# Designing a nanobody against an archaeal UPF0147 family protein

The target is a UPF0147 family protein from Archaea, possibly a single domain of it.

Target sequence: MRMEVEEVIDALNELGEDSSVPKNVKRKISEMINNLKSDKDLSLKVNKSLSDLDDISNDVNIPTFVRTQIWGVASMLEKLE

Starting nanobody, numbered sequentially along the chain: EVQLVESGGGLVQPGGSLRLSCAASGVTREVAVAGWFRQAPGKGREFVATHRSYKGKVRTNYADSVKGRFTISRDNAGNSVYLQMNSLRAEDTAVYYCLFMFFPSANSLELVPYWGQGTQVTVSS

Folding the sequences together gives this model.
């Protein structure tokens, strides 16, 4: 079954609503959602989002649960390629 | 049922080395993420290292406190993950937990985490 961009957006929305997610990470999540909703080429949107998630995953201040969810979203995005 | 077995922990002097291993059984899908976290007494669980691979592309990440000293690796089948810990310091003392994440079925879109039980690493003169 082929992953849809909307499924990734749904996962990001759920993560962004989690109260344990730091404010700076929530802002980055919102930016990723807006990029994924744009009319840009899919490959460009996916690669930008993967880069953003790598940046977030290097942030030492995020809780363990959030970090594992970020990796989950990255894996979903990789399936879109 | 997925089971994770950690090994390789123990007591070591400062400056020493240890190699942690974590073997997964009951895994029927490709492991997308493997990693290590640690928890010192009275503290939260801290990220140490991850290994992600998809279609041959490998990405590794390390906490700043361990960069240059620790190396994460996986075997070719991807069902075992290792943490080579060199130049160990007292502040590395903690229970180390392995993490595996994979899709539970071919049609699943959710990546599911599984944690090991932990192995104690103690760095002391």
């Amino acid at each position: 079954m082929r992953m849809e961009v909307e499924e990734v957006i749904d996962a990001l929305n759920e993560l962004g609503e989690d109260s344990s997610v730091p404010k700076n990470v929530k802002r980055k999540i919102s930016e990723m959602i807006n990029n994924l909703k744009s009319d840009k080429d899919l490959s460009l949107k996916v690669n930008k989002s993967l880069s953003d998630l790598d940046d977030i995953s290097n942030d030492v201040n995020i809780p363990t649960f959030v970090r594992t969810q970020i990796w989950g979203v990255a894996s979903m995005l990789e399936k879109l390629e | 049922e997925v089971q994770l077995v950690e090994s390789g922990g123990g007591l070591v002097q400062p400056g020493g080395s240890l190699r942690l291993s974590c073997a997964a059984s009951g895994v029927t899908r490709e492991v997308a993420v493997a990693g290590w976290f640690r928890q010192a007494p009275g503290k939260g669980r801290e990220f140490v290292a991850t290994h992600r691979s998809y279609k041959g592309k490998v990405r590794t990440n390390y906490a700043d406190s361990v960069k240059g000293r620790f190396t994460i690796s996986r075997d070719n089948a991807g069902n075992s993950v290792y943490l080579q810990m060199n130049s160990l310091r007292a502040e590395d003392t903690a229970v180390y937990y392995c993490l595996f994440m994979f899709f539970p079925s071919a049609n699943s879109l959710e990546l599911v985490p599984y944690w090991g039980q932990g192995t104690q690493v103690t760095v002391s003169s």

Every structure and effect on binding described here is a computed best guess, and none has been measured.

## V33I, R52T and L109I

Do V33I, R52T and L109I together reduce the binder's predicted affinity for the target?

Yes, they reduce it, and the design has no reliable pose. In the parent sequence, CDR1's Val33 and CDR2's Arg52 rest against target Trp71, Arg52 forms salt bridges with target Asp54 and Glu78, and CDR3's Leu109 touches target Met1, Met3 and Glu7. Threonine lacks arginine's reach and charge, a plausible cost, but the effects of the three replacements cannot be separated.

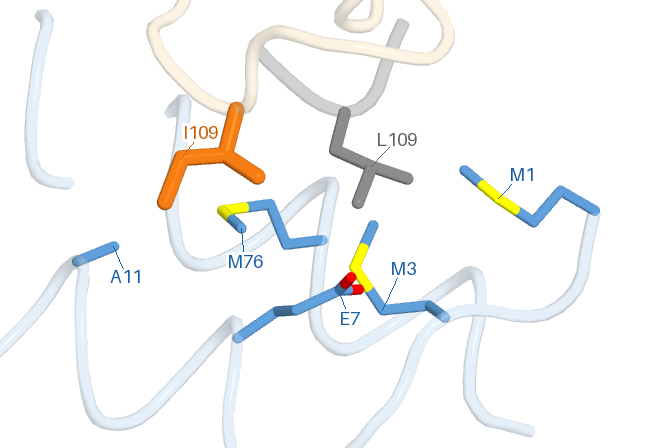
L109I, laid onto the earlier design's pose near target Met1, Met3 and Glu7, with the old side chain gray, the new one orange and target residues blue. Each close-up shows one of several predicted models, with close polar atoms joined by dashes; the description keeps to bonds found in a majority of the models.

## L109W

Can you tell me whether L109W is expected to improve or worsen binding?

Neither; it looks neutral. Tryptophan keeps the contact with target Glu7 and exchanges Met1 and Met3 for Met76. The larger ring seems to trade one greasy surface for another, and the starting nanobody remains the parent sequence.

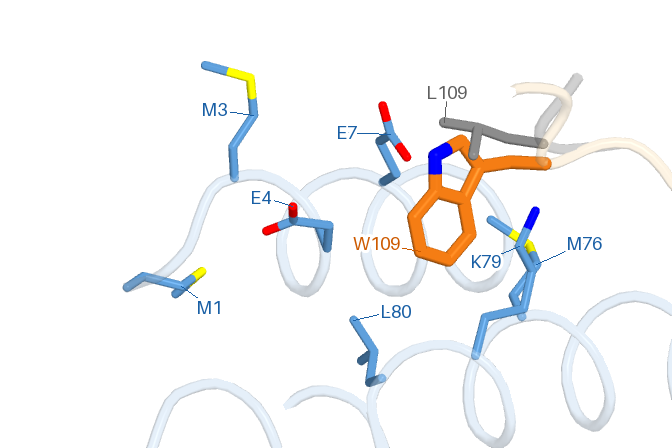
L109W near target Met1, Met3, Glu7 and Met76.

## R59K

If R59K were made, would you expect a stronger or weaker binder?

Neither; it is predicted to be comparable. In CDR2, lysine preserves the salt bridge to target Asp54 but loses arginine's packing against it, while binder Lys55 gains a hydrogen bond to the backbone of target Glu81. Either positive side chain appears to serve, and Arg59 stays.

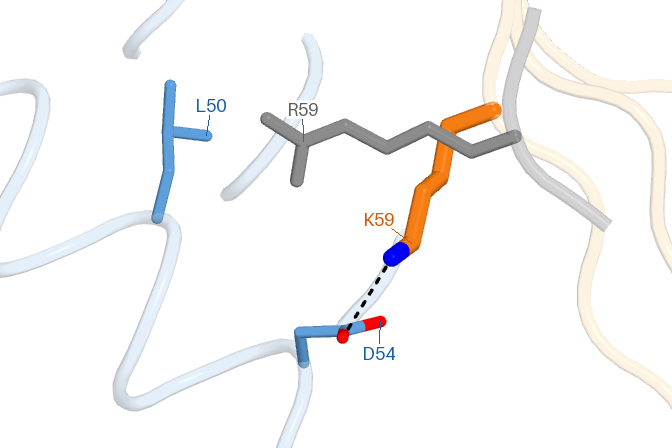
R59K near target Leu50 and Asp54.

## T50F

Indicate whether T50F raises, lowers or preserves predicted binding.

It lowers it, leaving no dependable pose. CDR2's Thr50 lies against target Trp71, as do binder Val33, Phe37, Phe47 and others. A phenyl ring probably needs more room than this crowded spot offers, so threonine is kept.

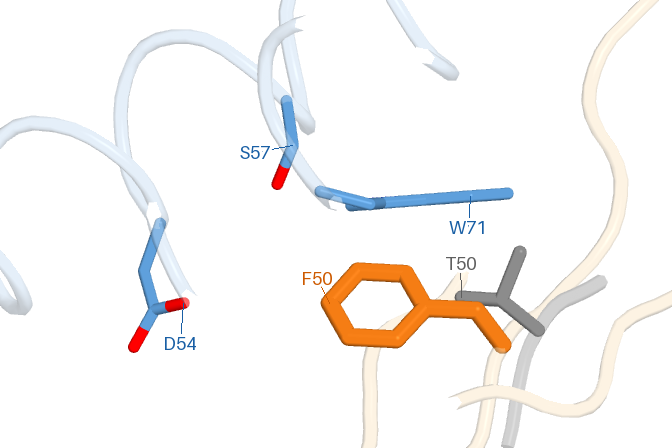
T50F near target Asp54, Ser57 and Trp71.

## Y54N, L109F and P113N

Do Y54N, L109F and P113N together reduce the modelled affinity?

No, they raise it. In CDR2, Tyr54 leans on target Glu78 and Lys79, whereas Asn54 packs against Glu78 and hydrogen-bonds to its backbone. In CDR3, Phe109 leaves target Met1 and Met3 to spread across Glu4, Glu7, Met76 and Lys79. Asn113 grazes target Thr68, where proline has no steady contact.

Binder Lys55 and Ser108 also gain hydrogen bonds to target Glu81 and Lys79, and Arg59 gains a salt bridge to Glu78 while losing its packing on Asp54. A better grip on the target's C-terminal end may explain the gain, though no single replacement can be credited. This design becomes the parent sequence.

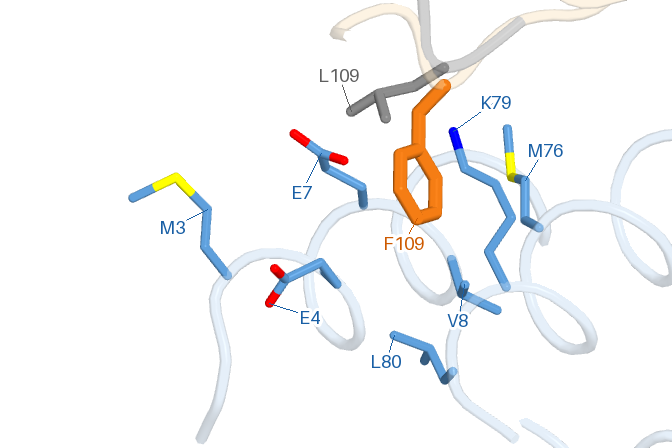
L109F near target Glu4, Glu7, Met76 and Lys79.

## A106S

Can you tell me whether A106S improves or worsens predicted binding?

Neither; it makes little difference. CDR3's Ala106 only brushes target Lys79, and serine finds no lasting partner for its hydroxyl. The position seems peripheral, and alanine stays.

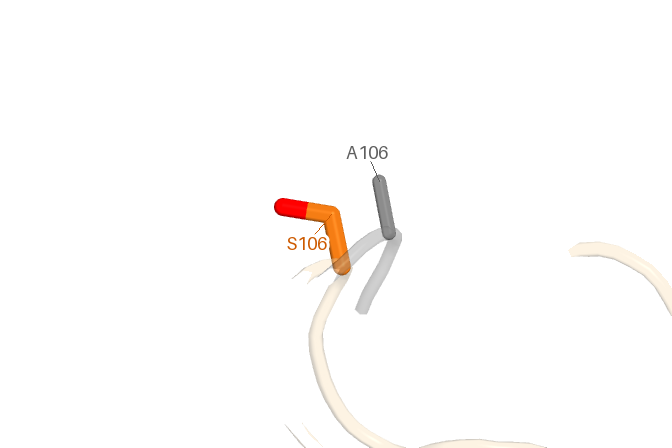
A106S, with no target residue close enough to be drawn.

## V33A

With V33A, would you expect a stronger or weaker binder?

Neither; the prediction is about the same. Alanine gives up valine's packing on target Trp71 and just reaches Ser75. Binder Ser108 loses its bond to target Lys79, but the backbone of binder Ala32 bonds to Ser75, and binder Phe37 and Arg59 gain packing on Thr68 and Glu78. These changes may cancel out, and Val33 is retained.

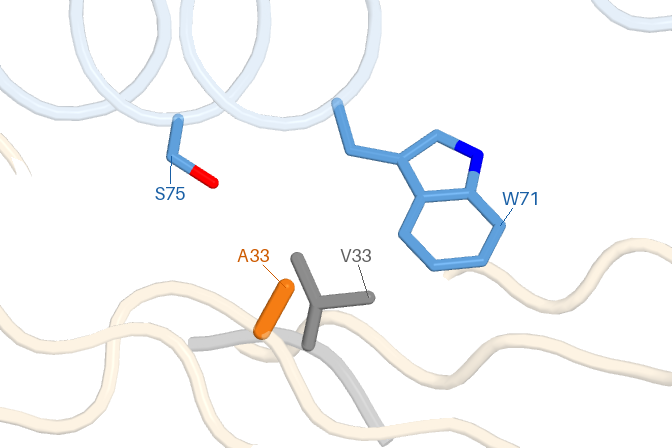
V33A near target Trp71 and Ser75.

## K55R, F103A and S108N

Indicate whether K55R, F103A and S108N together raise, lower or preserve computed binding.

They lower it. Arg55 loses lysine's hydrogen bond to the backbone of target Glu81. In CDR3, Ala103 hardly reaches target Lys79, whereas phenylalanine covers both Ser75 and Lys79, and Asn108 loses the backbone bond to Lys79. Binder Phe109 also slips off target Glu4 and Met76.

A new salt bridge from binder Glu30 to target Lys79 apparently cannot compensate. Removing the ring is a likely cost, but all three sites lose contact, and none of the replacements is kept.

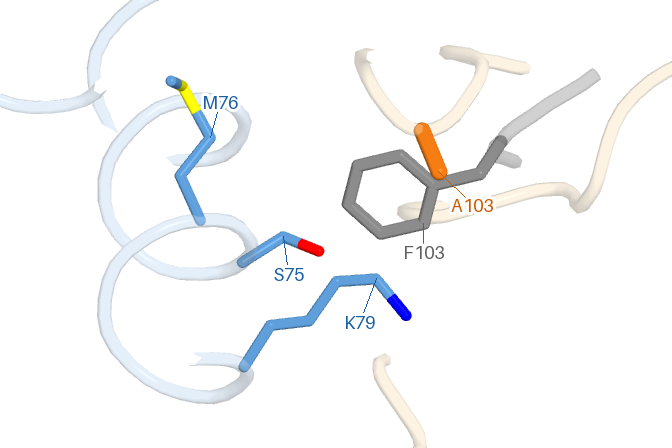
F103A near target Ser75, Met76 and Lys79.

## A34G, K57R and F109L

Do A34G, K57R and F109L together reduce the predicted affinity?

Yes, they weaken it, so the parent sequence stands. Leu109 holds target Glu7 and Lys79 but loses phenylalanine's contacts with Glu4 and Met76. In CDR2, Arg57 turns a faint contact with target Glu81 into a salt bridge, while binder Arg59 and Ser108 lose their links to Glu78 and Lys79.

CDR1's position 34 has no steady target contact with either residue, although glycine could loosen the nanobody itself. That or the smaller side chain at 109 might account for the decline.

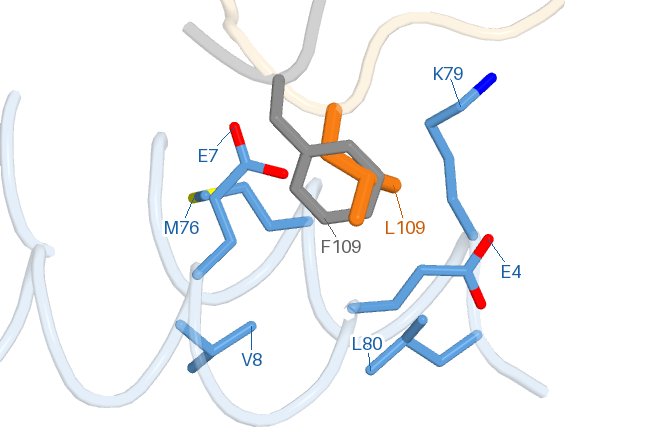
F109L near target Glu4, Glu7, Met76 and Lys79.

## K57R

Can you tell me whether K57R alone is expected to improve or worsen binding?

Neither; it looks neutral, and Lys57 stays. Arginine, like lysine, only skims target Glu81, and the previous design's salt bridge does not reappear. This suggests that the previous loss comes from A34G, F109L or the combination.

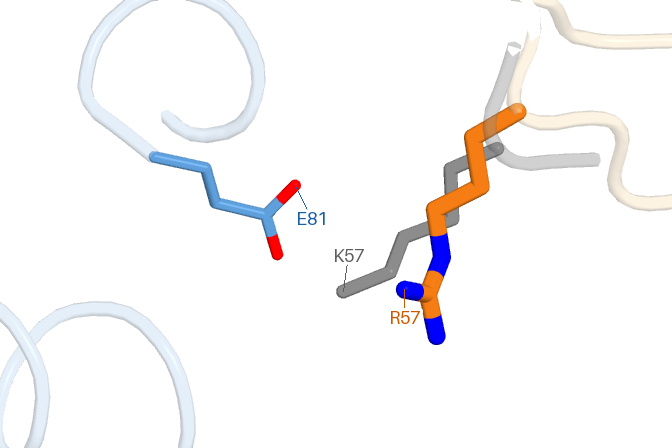
K57R near target Glu81.

## E110S

Would you expect E110S to give a stronger or weaker binder?

Much stronger, according to the prediction. CDR3's Glu110 makes only glancing contact with target Met76, whereas serine hydrogen-bonds to target Glu14. A likely reason is that a small, neutral hydroxyl can approach an acidic group that would repel glutamate.

The pose shifts as well. Binder Glu30 gains a salt bridge to target Lys79, Ala32 a backbone bond to Ser75, and Phe37 packing on Thr68. Binder Phe37 and Phe47 leave target Trp71, and Asn54 releases the backbone of Glu78. The benefit may therefore extend beyond the serine's own bond. This design is now the parent sequence.

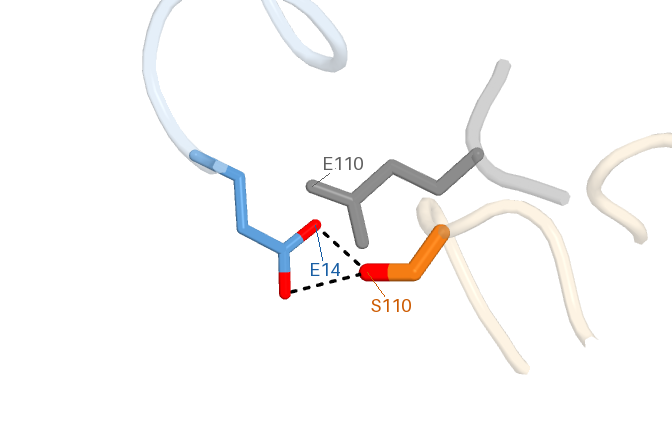
E110S near target Glu14, with the earlier binder laid onto this design's pose.

## N54G

Indicate whether N54G raises, lowers or preserves modelled binding.

It lowers it. In the shifted pose, binder Asn54 hydrogen-bonds to target Ser75, including its backbone, and packs against Glu78 and Lys79. Glycine holds none of these, and neighboring Arg52 and Lys55 lose their contacts with Ser75 and Lys79, respectively. New bonds from binder Leu111 and Asn113 to target Gln69 and Thr68 seem insufficient to replace this anchor, so Asn54 stays.

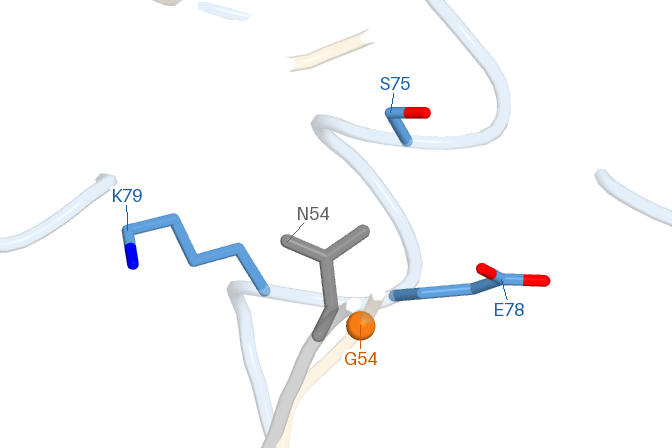
N54G near target Ser75, Glu78 and Lys79.

## N54K

Does N54K reduce the binder's predicted affinity?

Yes, sharply, and asparagine is again retained. Lysine touches target Lys79 but loses the bonds to Ser75 and the packing on Glu78. Binder Lys55 and Arg59 also lose contact with Lys79 and packing on Glu78, respectively. Both replacements of Asn54 remove a compact hydrogen-bonding amide, and lysine may do further harm by placing a positive charge beside target Lys79.

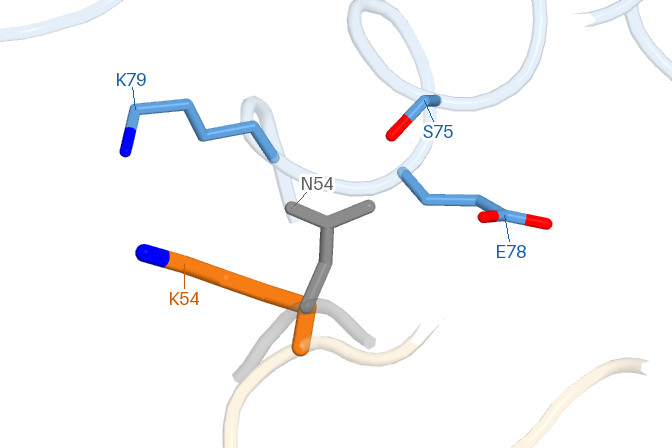
N54K near target Ser75, Glu78 and Lys79.

## M101I

Can you tell me whether M101I improves or worsens computed binding?

It improves it. CDR3's Met101 touches target Thr68, Gln69 and Gly72, while isoleucine touches only Thr68. Binder Glu30 gains a hydrogen bond to the backbone of target Met1 and Asn113 gains one to Thr68, although Lys55 stops packing on Lys79.

The residue's own contacts do not explain the gain; perhaps the shorter, stiffer side chain lets its neighbors settle. This design becomes the parent sequence.

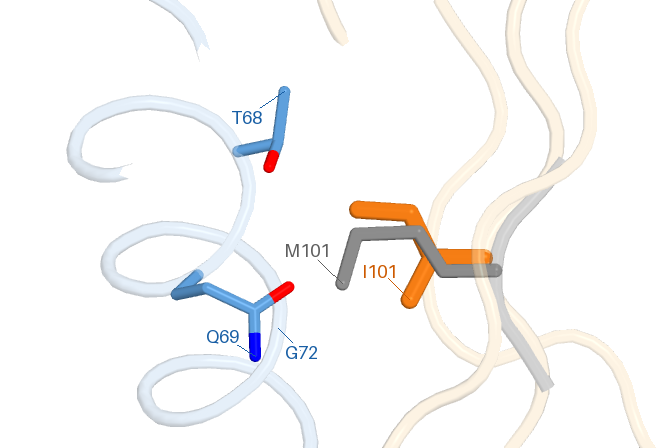
M101I near target Thr68, Gln69 and Gly72.

## T50D, F103Y and N113S

If T50D, F103Y and N113S were made together, would you expect a stronger or weaker binder?

Far weaker, by prediction. Asp50 trades threonine's packing on target Trp71 for faint contact with it and Thr68. Tyr103 keeps target Ser75, Met76 and Lys79 but loses Met3. Ser113 keeps the hydrogen bond to target Gln69 but loses the one to Thr68. Binder Glu30, Ala32 and Phe37 lose contacts too.

Burying a charge beside the tryptophan could be costly, but the three effects are not separated. The parent sequence is unchanged.

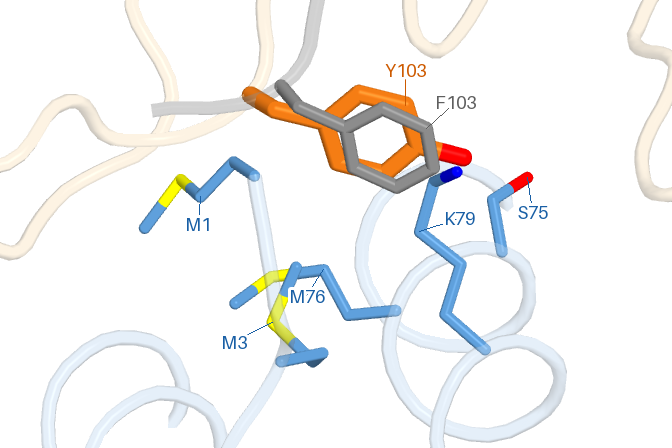
F103Y near target Met3, Ser75, Met76 and Lys79.

## R52S

Indicate whether R52S raises, lowers or preserves predicted binding.

It lowers it. Binder Arg52 lies across target Trp71, Ala74 and Ser75 and forms a salt bridge with Glu78, while serine only grazes Ser75 and Glu78. Binder Glu30 and Arg59 also lose their links to target Met1 and Glu81. Arginine's length and charge both appear useful, consistent with the earlier design containing R52T, and Arg52 stays.

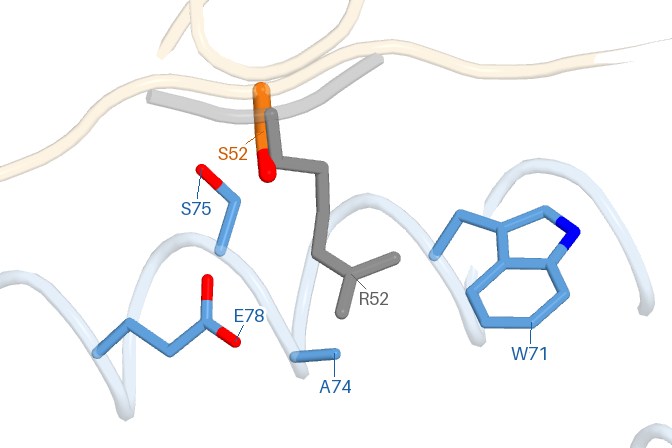
R52S near target Trp71, Ala74, Ser75 and Glu78.

## What this target wants from a binder

The best design carries Y54N, M101I, L109F, E110S and P113N. It is predicted to bind far better than the starting nanobody, with a confidently modelled interface.

Final sequence: EVQLVESGGGLVQPGGSLRLSCAASGVTREVAVAGWFRQAPGKGREFVATHRSNKGKVRTNYADSVKGRFTISRDNAGNSVYLQMNSLRAEDTAVYYCLFIFFPSANSFSLVNYWGQGTQVTVSS

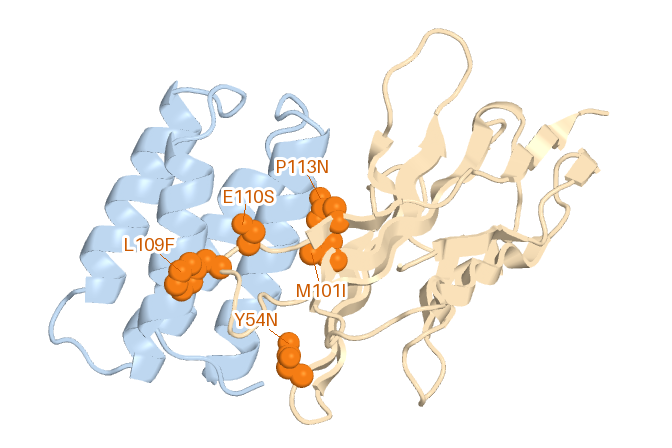
The whole final complex, with the target pale blue, the binder pale orange and side chains that differ from the start shown as orange spheres.

The predictions favor covering the target's C-terminal helix from Thr64 onward. Binder Phe37, Phe47, Leu99, Ile101 and Trp115 supply hydrophobic packing over target Thr64, Arg67 and Thr68, with isoleucine preferred to methionine at 101. Binder Val33 and Thr50 meet target Trp71, and Phe103 spans Met3, Ser75, Met76 and Lys79. Phe109 arrives in an improved design but has no steady contact in the final pose, so its role is uncertain.

Among polar positions, the clearest predicted preferences are a small, neutral serine at binder 110 facing target Glu14, an asparagine at 54 bonding to target Ser75, and a long, positive arginine at 52 reaching target Glu78. Binder Arg59, Glu30 and Asn113 add support at target Glu78 and Glu81, at Lys79, and at Thr68 and Gln69, respectively.

The predictions argue against glutamate at binder 110, glycine or lysine at 54, a short side chain at 52 and a bulky ring at 50. Aspartate at 50 and alanine at 103 are also suspect, though each appears only alongside other replacements.